A glycine in a helix, and what to lay against it

Let me start with a glycine. It sits in a helix of our target, and because it has no side chain, a binder residue lying over it meets little but backbone. Around it are greasy residues, and further along a scatter of glutamates. The target is a DUF3227 domain-containing protein from Candidatus Bathyarchaeota archaeon, and the binder is a nanobody. Every structure and every binding outcome here came out of a prediction model, not an experiment, so whether any of these designs really binds is unknown.

The target sequence: MKNKEFDEILLQVIEQSFAQIGRSMGKVVYHYLERDFSVSRKRIPMNTRTFSACLKAIFGEGTQVLIEMLIVEKLYAEIDTRLQTREDYNFSDYVKKARKIYITKK
The nanobody we started from: QVQLQESGGGLVQAGGSLRLSCKASGIILSSYIMTWYRQAPGKERELVALIDEGGIIITVDSVKGRFTISRDNVQNTVYLEMNNLKPEDTAVYYCNAFNSRTYRKYWGQGTQVTVSS

Modelled complex:
Amino acid sequence: MKNKEFDEILLQVIEQSFAQIGRSMGKVVYHYLERDFSVSRKRIPMNTRTFSACLKAIFGEGTQVLIEMLIVEKLYAEIDTRLQTREDYNFSDYVKKARKIYITKK
Amino acid sequence: QVQLQESGGGLVQAGGSLRLSCKASGIILSSYIMTWYRQAPGKERELVALIDEGGIIITVDSVKGRFTISRDNVQNTVYLEMNNLKPEDTAVYYCNAFNSRTYRKYWGQGTQVTVSS
Repeated sequence: MKNKEFDEILLQVIEQSFAQIGRSMGKVVYHYLERDFSVSRKRIPMNTRTFSACLKAIFGEGTQVLIEMLIVEKLYAEIDTRLQTREDYNFSDYVKKARKIYITKK
Repeated sequence: QVQLQESGGGLVQAGGSLRLSCKASGIILSSYIMTWYRQAPGKERELVALIDEGGIIITVDSVKGRFTISRDNVQNTVYLEMNNLKPEDTAVYYCNAFNSRTYRKYWGQGTQVTVSS
């Protein structure tokens, strides 16, 4: 199913982005996400606002946004789509747009 | 017009040190996340270290303890102090400025670092 395929792509891209920064980054983030926000790793694709809040709590707002944009850049590259940034978009907005694009591709 | 100008690259023997500088004009550094990236031949550009608007630093594992990023807001300059250099650190090093509110990015032209054995 294209929705499930997109979820797996997003999870892979998140993992790759964390690994690029540090070997233990994903483990730390997933631990706090589950402990403090009650979201398991597999549920991130349906809880992207909560994921953003977790990143903000760990890293602060500026670094949260930078990490999110690294993920978004890799995500859009993975679905073969040109990223155009918008000041009114947050992480969830970019993911929602990418999902819609991916699902509607032939 | 926004410009980021890297300097301080060059040839150094393994175990040596270099200090890279990135002087900015047209922006106020304290409003930006400043990042050093590097790109080795045949590889994708990779993040090395960043310093955010509030002074929070992230350094990637492969250079942690060897590389230090810092910022001088008076001189409008970001530094990368590189110690105990290894041949695998050979790359073009790029300075990047990212505004987390506007999503604007600016890149320098890069400075070559070559570490000989």

That glycine is Gly62, with Val65, Leu66 and Met69 close by. Numbering runs straight along each chain, not by an antibody scheme.

The first design carried two mutations, leucine in place of Thr59 in CDR2 and histidine in place of Thr102 in CDR3. If they were engineered into this binder, the prediction went, the target would find it a looser partner, so the starting nanobody remained the working design. Thr59 had only grazed the target's Ile21, while Thr102 had packed against its Glu87. The model offered no reliable pose for the pair, and simple chemistry does not explain the loss.

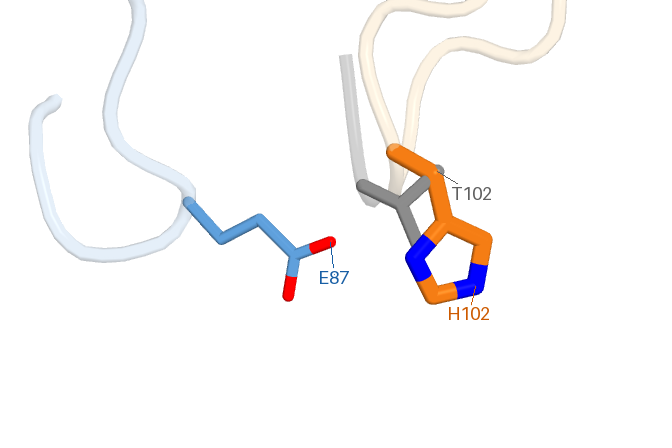
Histidine in place of the binder's Thr102, near the target's Glu87; old side chain gray, new one orange, target residues blue. In every panel, a dashed line is a polar contact in that particular model; the discussion ignores those that don't recur across predictions.

Next came glutamine in place of Arg101 and glutamate in place of Tyr103, both in CDR3. Against the target, this pair made for a worse binder by prediction, and it was dropped. Tyr103 had packed on the target's Val65, Met69, Thr85 and Tyr94, and its side chain had hydrogen-bonded to the backbone of Tyr89. Arg101 had lightly touched Glu87. No pose could be trusted afterwards, but a negative charge probably sits poorly where an aromatic ring had met greasy residues.

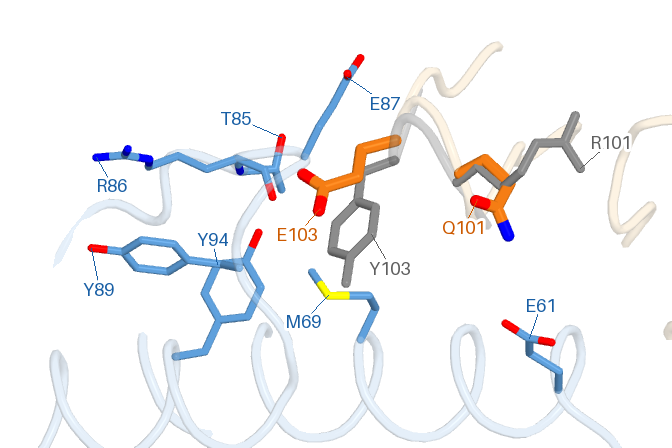
Glutamate in place of Tyr103 and glutamine in place of Arg101, laid onto the earlier design's pose, with the target's Val-free surroundings of Met69, Glu87, Tyr89 and Tyr94.

The third design put glutamine in place of Asp52 in CDR2 and glycine in place of Ser100 in CDR3. The binder was altered by both, and its predicted grip on the target was loosened; we kept the working design. Asp52 had hydrogen-bonded to the target's Thr63, and Ser100 had packed on Val65. With no dependable pose we can only infer, but glycine has no side chain with which to replace that second contact.

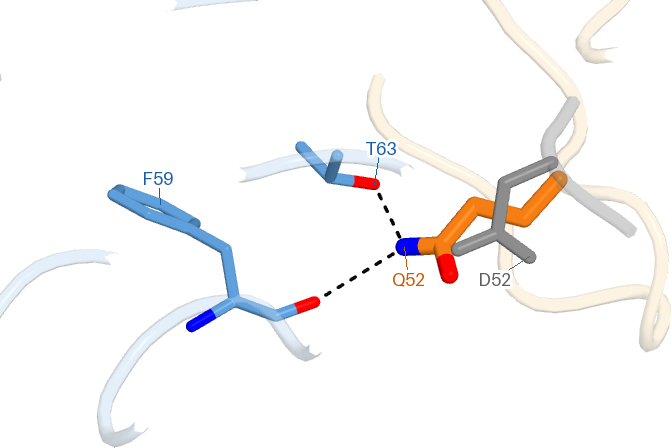
Glutamine in place of the binder's Asp52, with the target's Phe59 and Thr63.

Then aspartate in place of Glu53 in CDR2, together with isoleucine in place of Thr102. Following these mutations, predicted binding was reduced, and the starting nanobody stood. Glu53 had only skimmed Gly62, whereas Thr102 had lain against Glu87. The new pose was too uncertain to read. One possible reason is that isoleucine gave up a polar hydroxyl beside a charged residue.

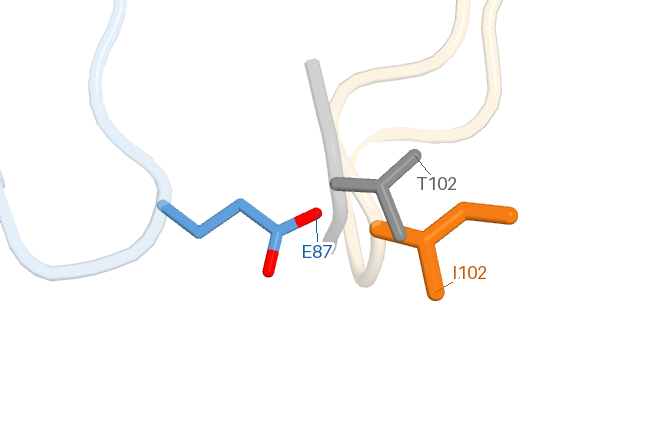
Isoleucine in place of the binder's Thr102, near the target's Glu87.

The fifth design paired serine in place of Ile56 in CDR2 with leucine in place of Phe98 in CDR3. For this variant, the predicted strength of binding shrank, and it was not carried forward. Ile56 had made slight contact with the target's Phe59; Phe98 had packed on Val65, Leu66 and Met69. Again there was no firm pose. Serine is a polar swap beside an aromatic residue, which may have hurt, but the two changes cannot be separated.

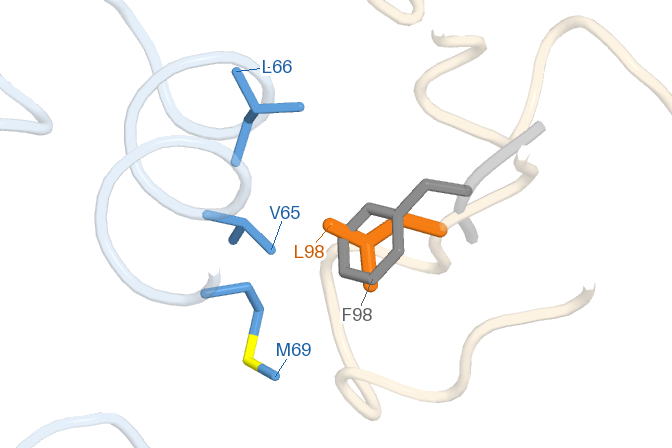
Leucine in place of the binder's Phe98, with the target's Val65, Leu66 and Met69.

Phe98 came up again, now with tyrosine in its place, alongside glycine in place of Ser100. Relative to the working design, the pair seemed to disfavor complex formation in the prediction, so nothing changed hands. Both original residues had packed on Val65, and Phe98 had also covered Leu66 and Met69. The model could not settle on a pose. Tyrosine's added hydroxyl may be unwelcome against so greasy a patch.

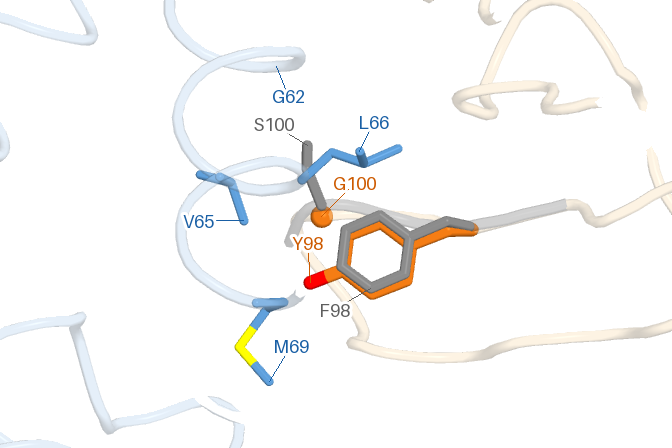
Tyrosine in place of Phe98 and glycine in place of Ser100, laid onto the earlier design's pose, with the target's Gly62, Val65, Leu66 and Met69.

Design seven had leucine in place of Ile58 in CDR2 and arginine in place of Tyr103. If these were engineered in, the target was predicted to find the binder a far tighter partner, and this became the working design. Leu58 now lightly touched Ile21, Met25 and Thr63, where isoleucine had packed on Phe59 and Thr63. Arg103 kept Val65, and its side chain hydrogen-bonded to the backbones of Arg86 and Tyr89. The binder's Glu44 also gained a hydrogen bond to Gln20. A positive charge plausibly suits a region containing Glu68 and Glu87, though the pair was tested together.

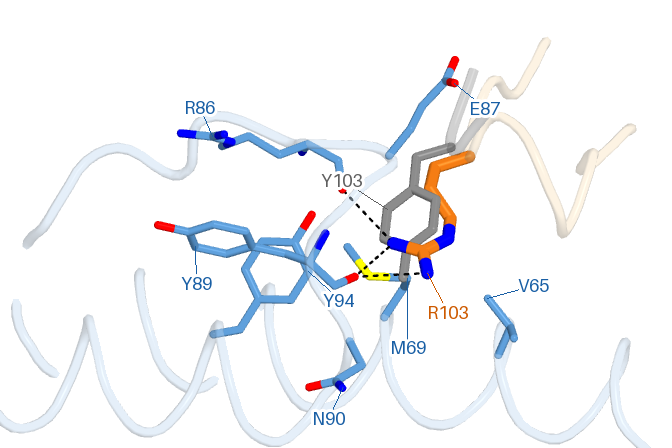
Arginine in place of the binder's Tyr103, with the target's Val65, Arg86, Glu87, Tyr89 and Asn90 among the residues drawn.

On that background came valine in place of Ile33 in CDR1 and leucine in place of Phe98. Against the target, the two made for a better binder by prediction, and both were carried forward. Val33 still packed on Gly62 and Leu66; Leu98 held Val65 and Leu66 but let go of Met69. Elsewhere, Leu50 packed on Thr63, Leu58 packed on Ile21, and Asp61 formed a backbone-to-backbone hydrogen bond with Ile21, while Glu44 lost its bond to Gln20. The smaller side chains may have let the neighbors settle closer.

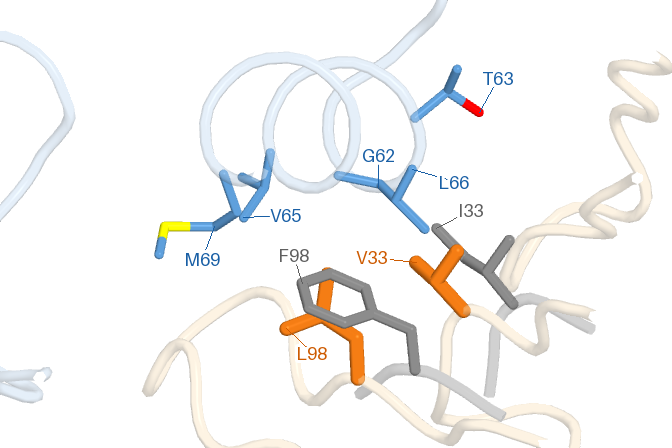
Leucine in place of Phe98 and valine in place of Ile33, with the target's Gly62, Thr63, Val65, Leu66 and Met69.

Now serine in place of Thr35 in CDR1 and glutamine in place of Lys105 in CDR3. The binder was altered by both, and its predicted grip was tightened, so they joined the working design. On paper that is odd: Ser35 only brushed Leu66, where threonine had packed, and Gln105 swapped a salt bridge with Glu73 for a hydrogen bond. Val33 also lost Leu66. But the binder's Leu47 now packed on Leu66 and Leu70, and that added greasy contact may account for the gain.

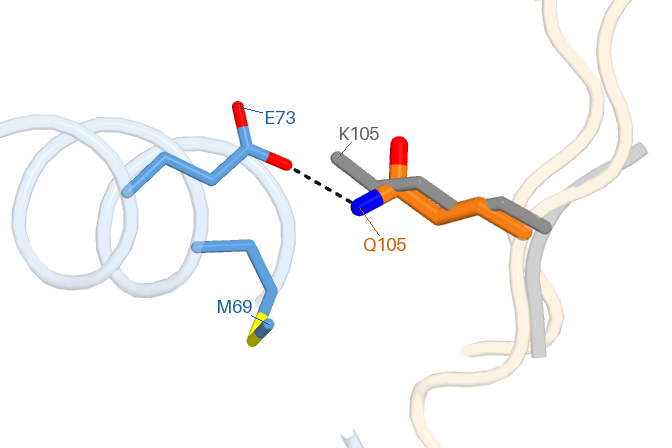
Glutamine in place of the binder's Lys105, with the target's Met69 and Glu73.

The tenth design placed isoleucine at Arg103 and asparagine at Gln105. Following these mutations, predicted binding was sharply reduced, and the working design held. By then Arg103 had packed on Val65, Met69 and Asn90, paired its charge with Glu68, and hydrogen-bonded to the backbone of Tyr89. Isoleucine kept only Met69, and Asn105 merely grazed Glu73. Losing the positive charge is a likely part of the cost.

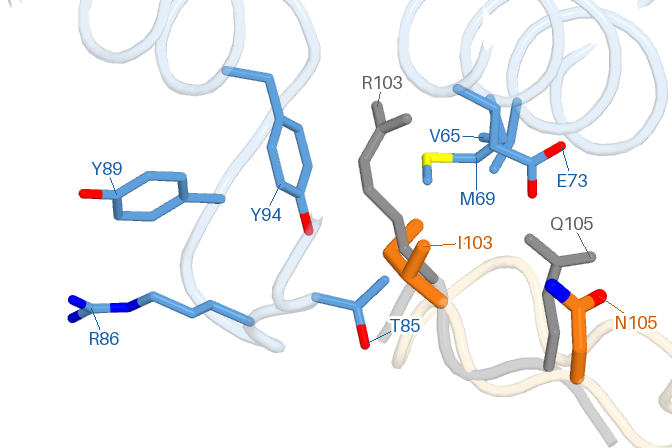
Isoleucine in place of Arg103 and asparagine in place of Gln105, with the target's Val65, Met69, Glu73 and Tyr89 among the residues drawn.

What about aspartate in place of Asn99, with tyrosine back in place of Arg103? For this variant, the predicted strength of binding shrank, and it was set aside. Residue 99, in CDR3, had no steady target contact before or after. Tyr103 still packed on Val65 and Met69, and it reached Tyr94, but it had only a hydrogen bond to Glu68 and none to Tyr89's backbone. The lost charge pairing probably mattered, though Asp99 was there too.

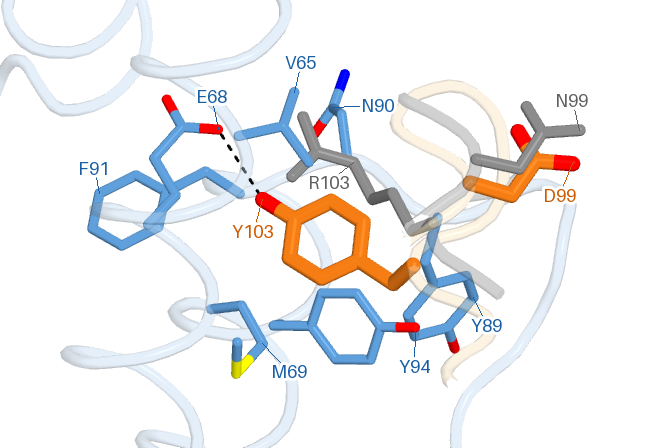
Tyrosine in place of Arg103 and aspartate in place of Asn99, with the target's Val65, Glu68, Met69, Tyr89 and Tyr94 among the residues drawn.

Then leucine in place of Val33 and arginine in place of Leu98. Relative to the working design, the pair seemed strongly to disfavor complex formation in the prediction, and we stayed put. Val33 had packed on Gly62, and Leu98 on Val65 and Leu66. No convincing pose emerged. Arginine's charge is a poor match for those two greasy neighbors, which is a reasonable suspicion rather than a proof.

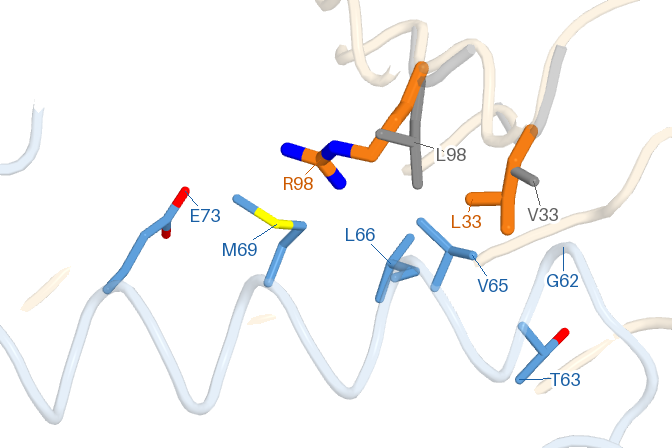
Arginine in place of Leu98 and leucine in place of Val33, laid onto the earlier design's pose, with the target's Gly62, Val65, Leu66 and Met69 among the residues drawn.

The next design restored phenylalanine in place of Leu98 and put aspartate in place of Thr102. If these were engineered in, the target was predicted to find the binder a much looser partner, so they were left out. Phe98 did recover Met69, and Asp102 still packed on Glu87. Yet Leu47 lost Leu66, Leu58 lost Phe59, and Arg103 lost its salt bridge with Glu68. Aspartate beside Glu87 sets two negative charges together, a probable penalty.

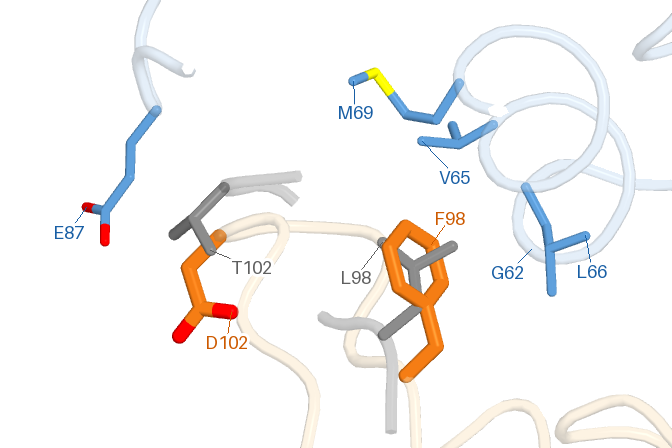
Phenylalanine in place of Leu98 and aspartate in place of Thr102, with the target's Gly62, Val65, Leu66, Met69 and Glu87.

A gentler pair followed, serine in place of Thr102 and lysine in place of Arg104, both in CDR3. Against the target, it made for an essentially unchanged binder by prediction, and the working design was retained. Ser102 still packed on Glu87, and Lys104 kept the salt bridge to that same glutamate. Hydroxyl for hydroxyl and positive for positive: the chemistry was largely preserved, which fits the result.

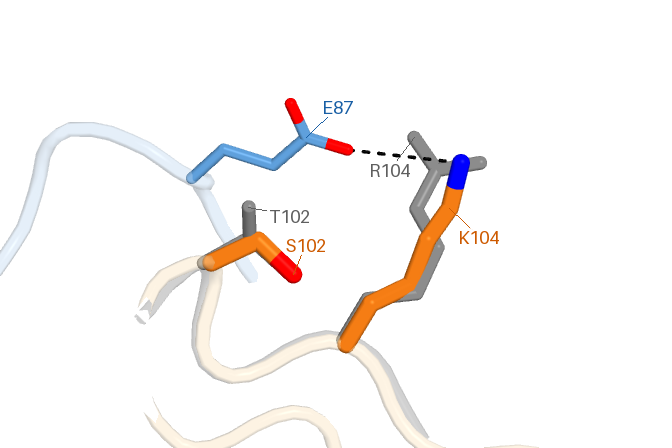
Serine in place of Thr102 and lysine in place of Arg104, near the target's Glu87.

After that, leucine in place of Ile28 and threonine in place of Ser35, both in CDR1. The binder was altered by the pair, and its predicted grip was loosened; neither was kept. Residue 28 had no steady target contact either way. Thr35 actually packed on Leu66, where serine had only brushed it, so the contacts do not explain the loss.

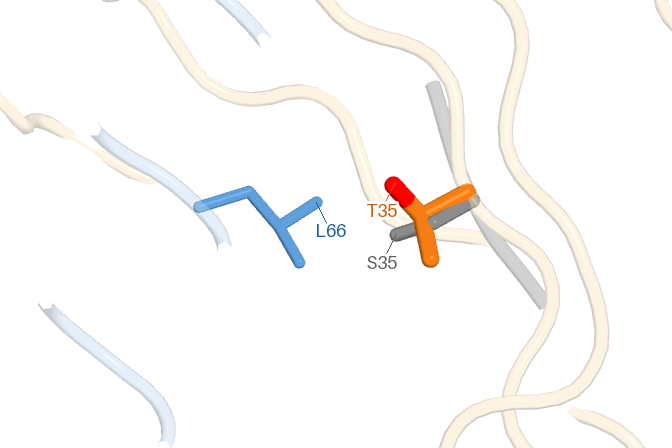
Threonine in place of the binder's Ser35, near the target's Leu66.

Last, alanine in place of Val33 and phenylalanine in place of Leu50 in CDR2. Following these mutations, predicted binding was sharply reduced, and they were rejected. Phe50 kept Thr63 and Leu66 and added Gly62, but Ala33 had no steady contact at all. Leu47 also lost Leu70, and Leu58 lost Phe59. Alanine is probably too small to replace valine here, though the larger Phe50 may share the blame.

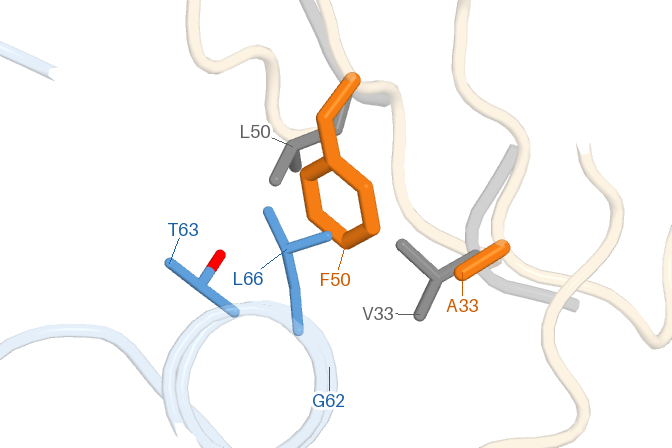
Phenylalanine in place of Leu50 and alanine in place of Val33, with the target's Gly62, Thr63 and Leu66.

So the best design overall was the one reached with Ser35 and Gln105, which also carries Val33, Leu58, Leu98 and Arg103. It was predicted to bind far better than the starting nanobody.

The best design: QVQLQESGGGLVQAGGSLRLSCKASGIILSSYVMSWYRQAPGKERELVALIDEGGIILTVDSVKGRFTISRDNVQNTVYLEMNNLKPEDTAVYYCNALNSRTRRQYWGQGTQVTVSS

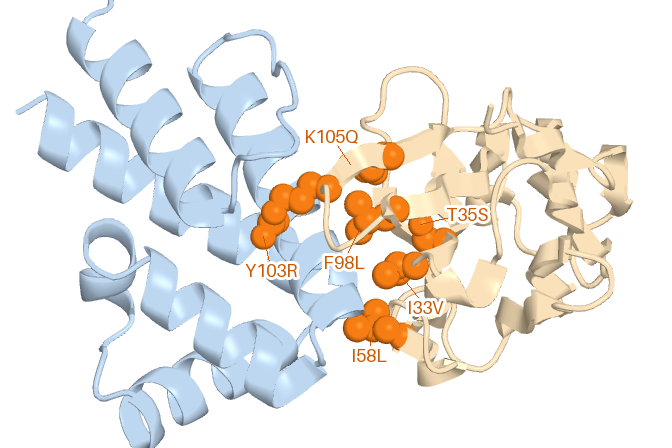
The whole complex, target pale blue and binder pale orange, with side chains that differ from the start as orange spheres.

What, then, does this target want from a binder? The predictions favor a positive charge at 103: arginine came in with a large gain, and glutamate, isoleucine and tyrosine each came with a loss, always in company with another change. Over Gly62, they favor valine at 33; alanine and leucine arrived in much weaker pairs. Position 98, against Val65 and Leu66, wants a greasy side chain. Leucine did well once Arg103 was present but not in an earlier pairing, so its benefit may depend on its surroundings. Leucines at 47, 50 and 58 complete the greasy contact. Facing Glu87, a small hydroxyl at 102 and a positive charge at 104 look suitable. Serine at 35 was favored over threonine in both directions, for reasons the contacts do not show, and glutamine at 105 can serve Glu73. What to avoid is negative charge at 102 or 103, charge at 98, and, more tentatively, glycine at 100.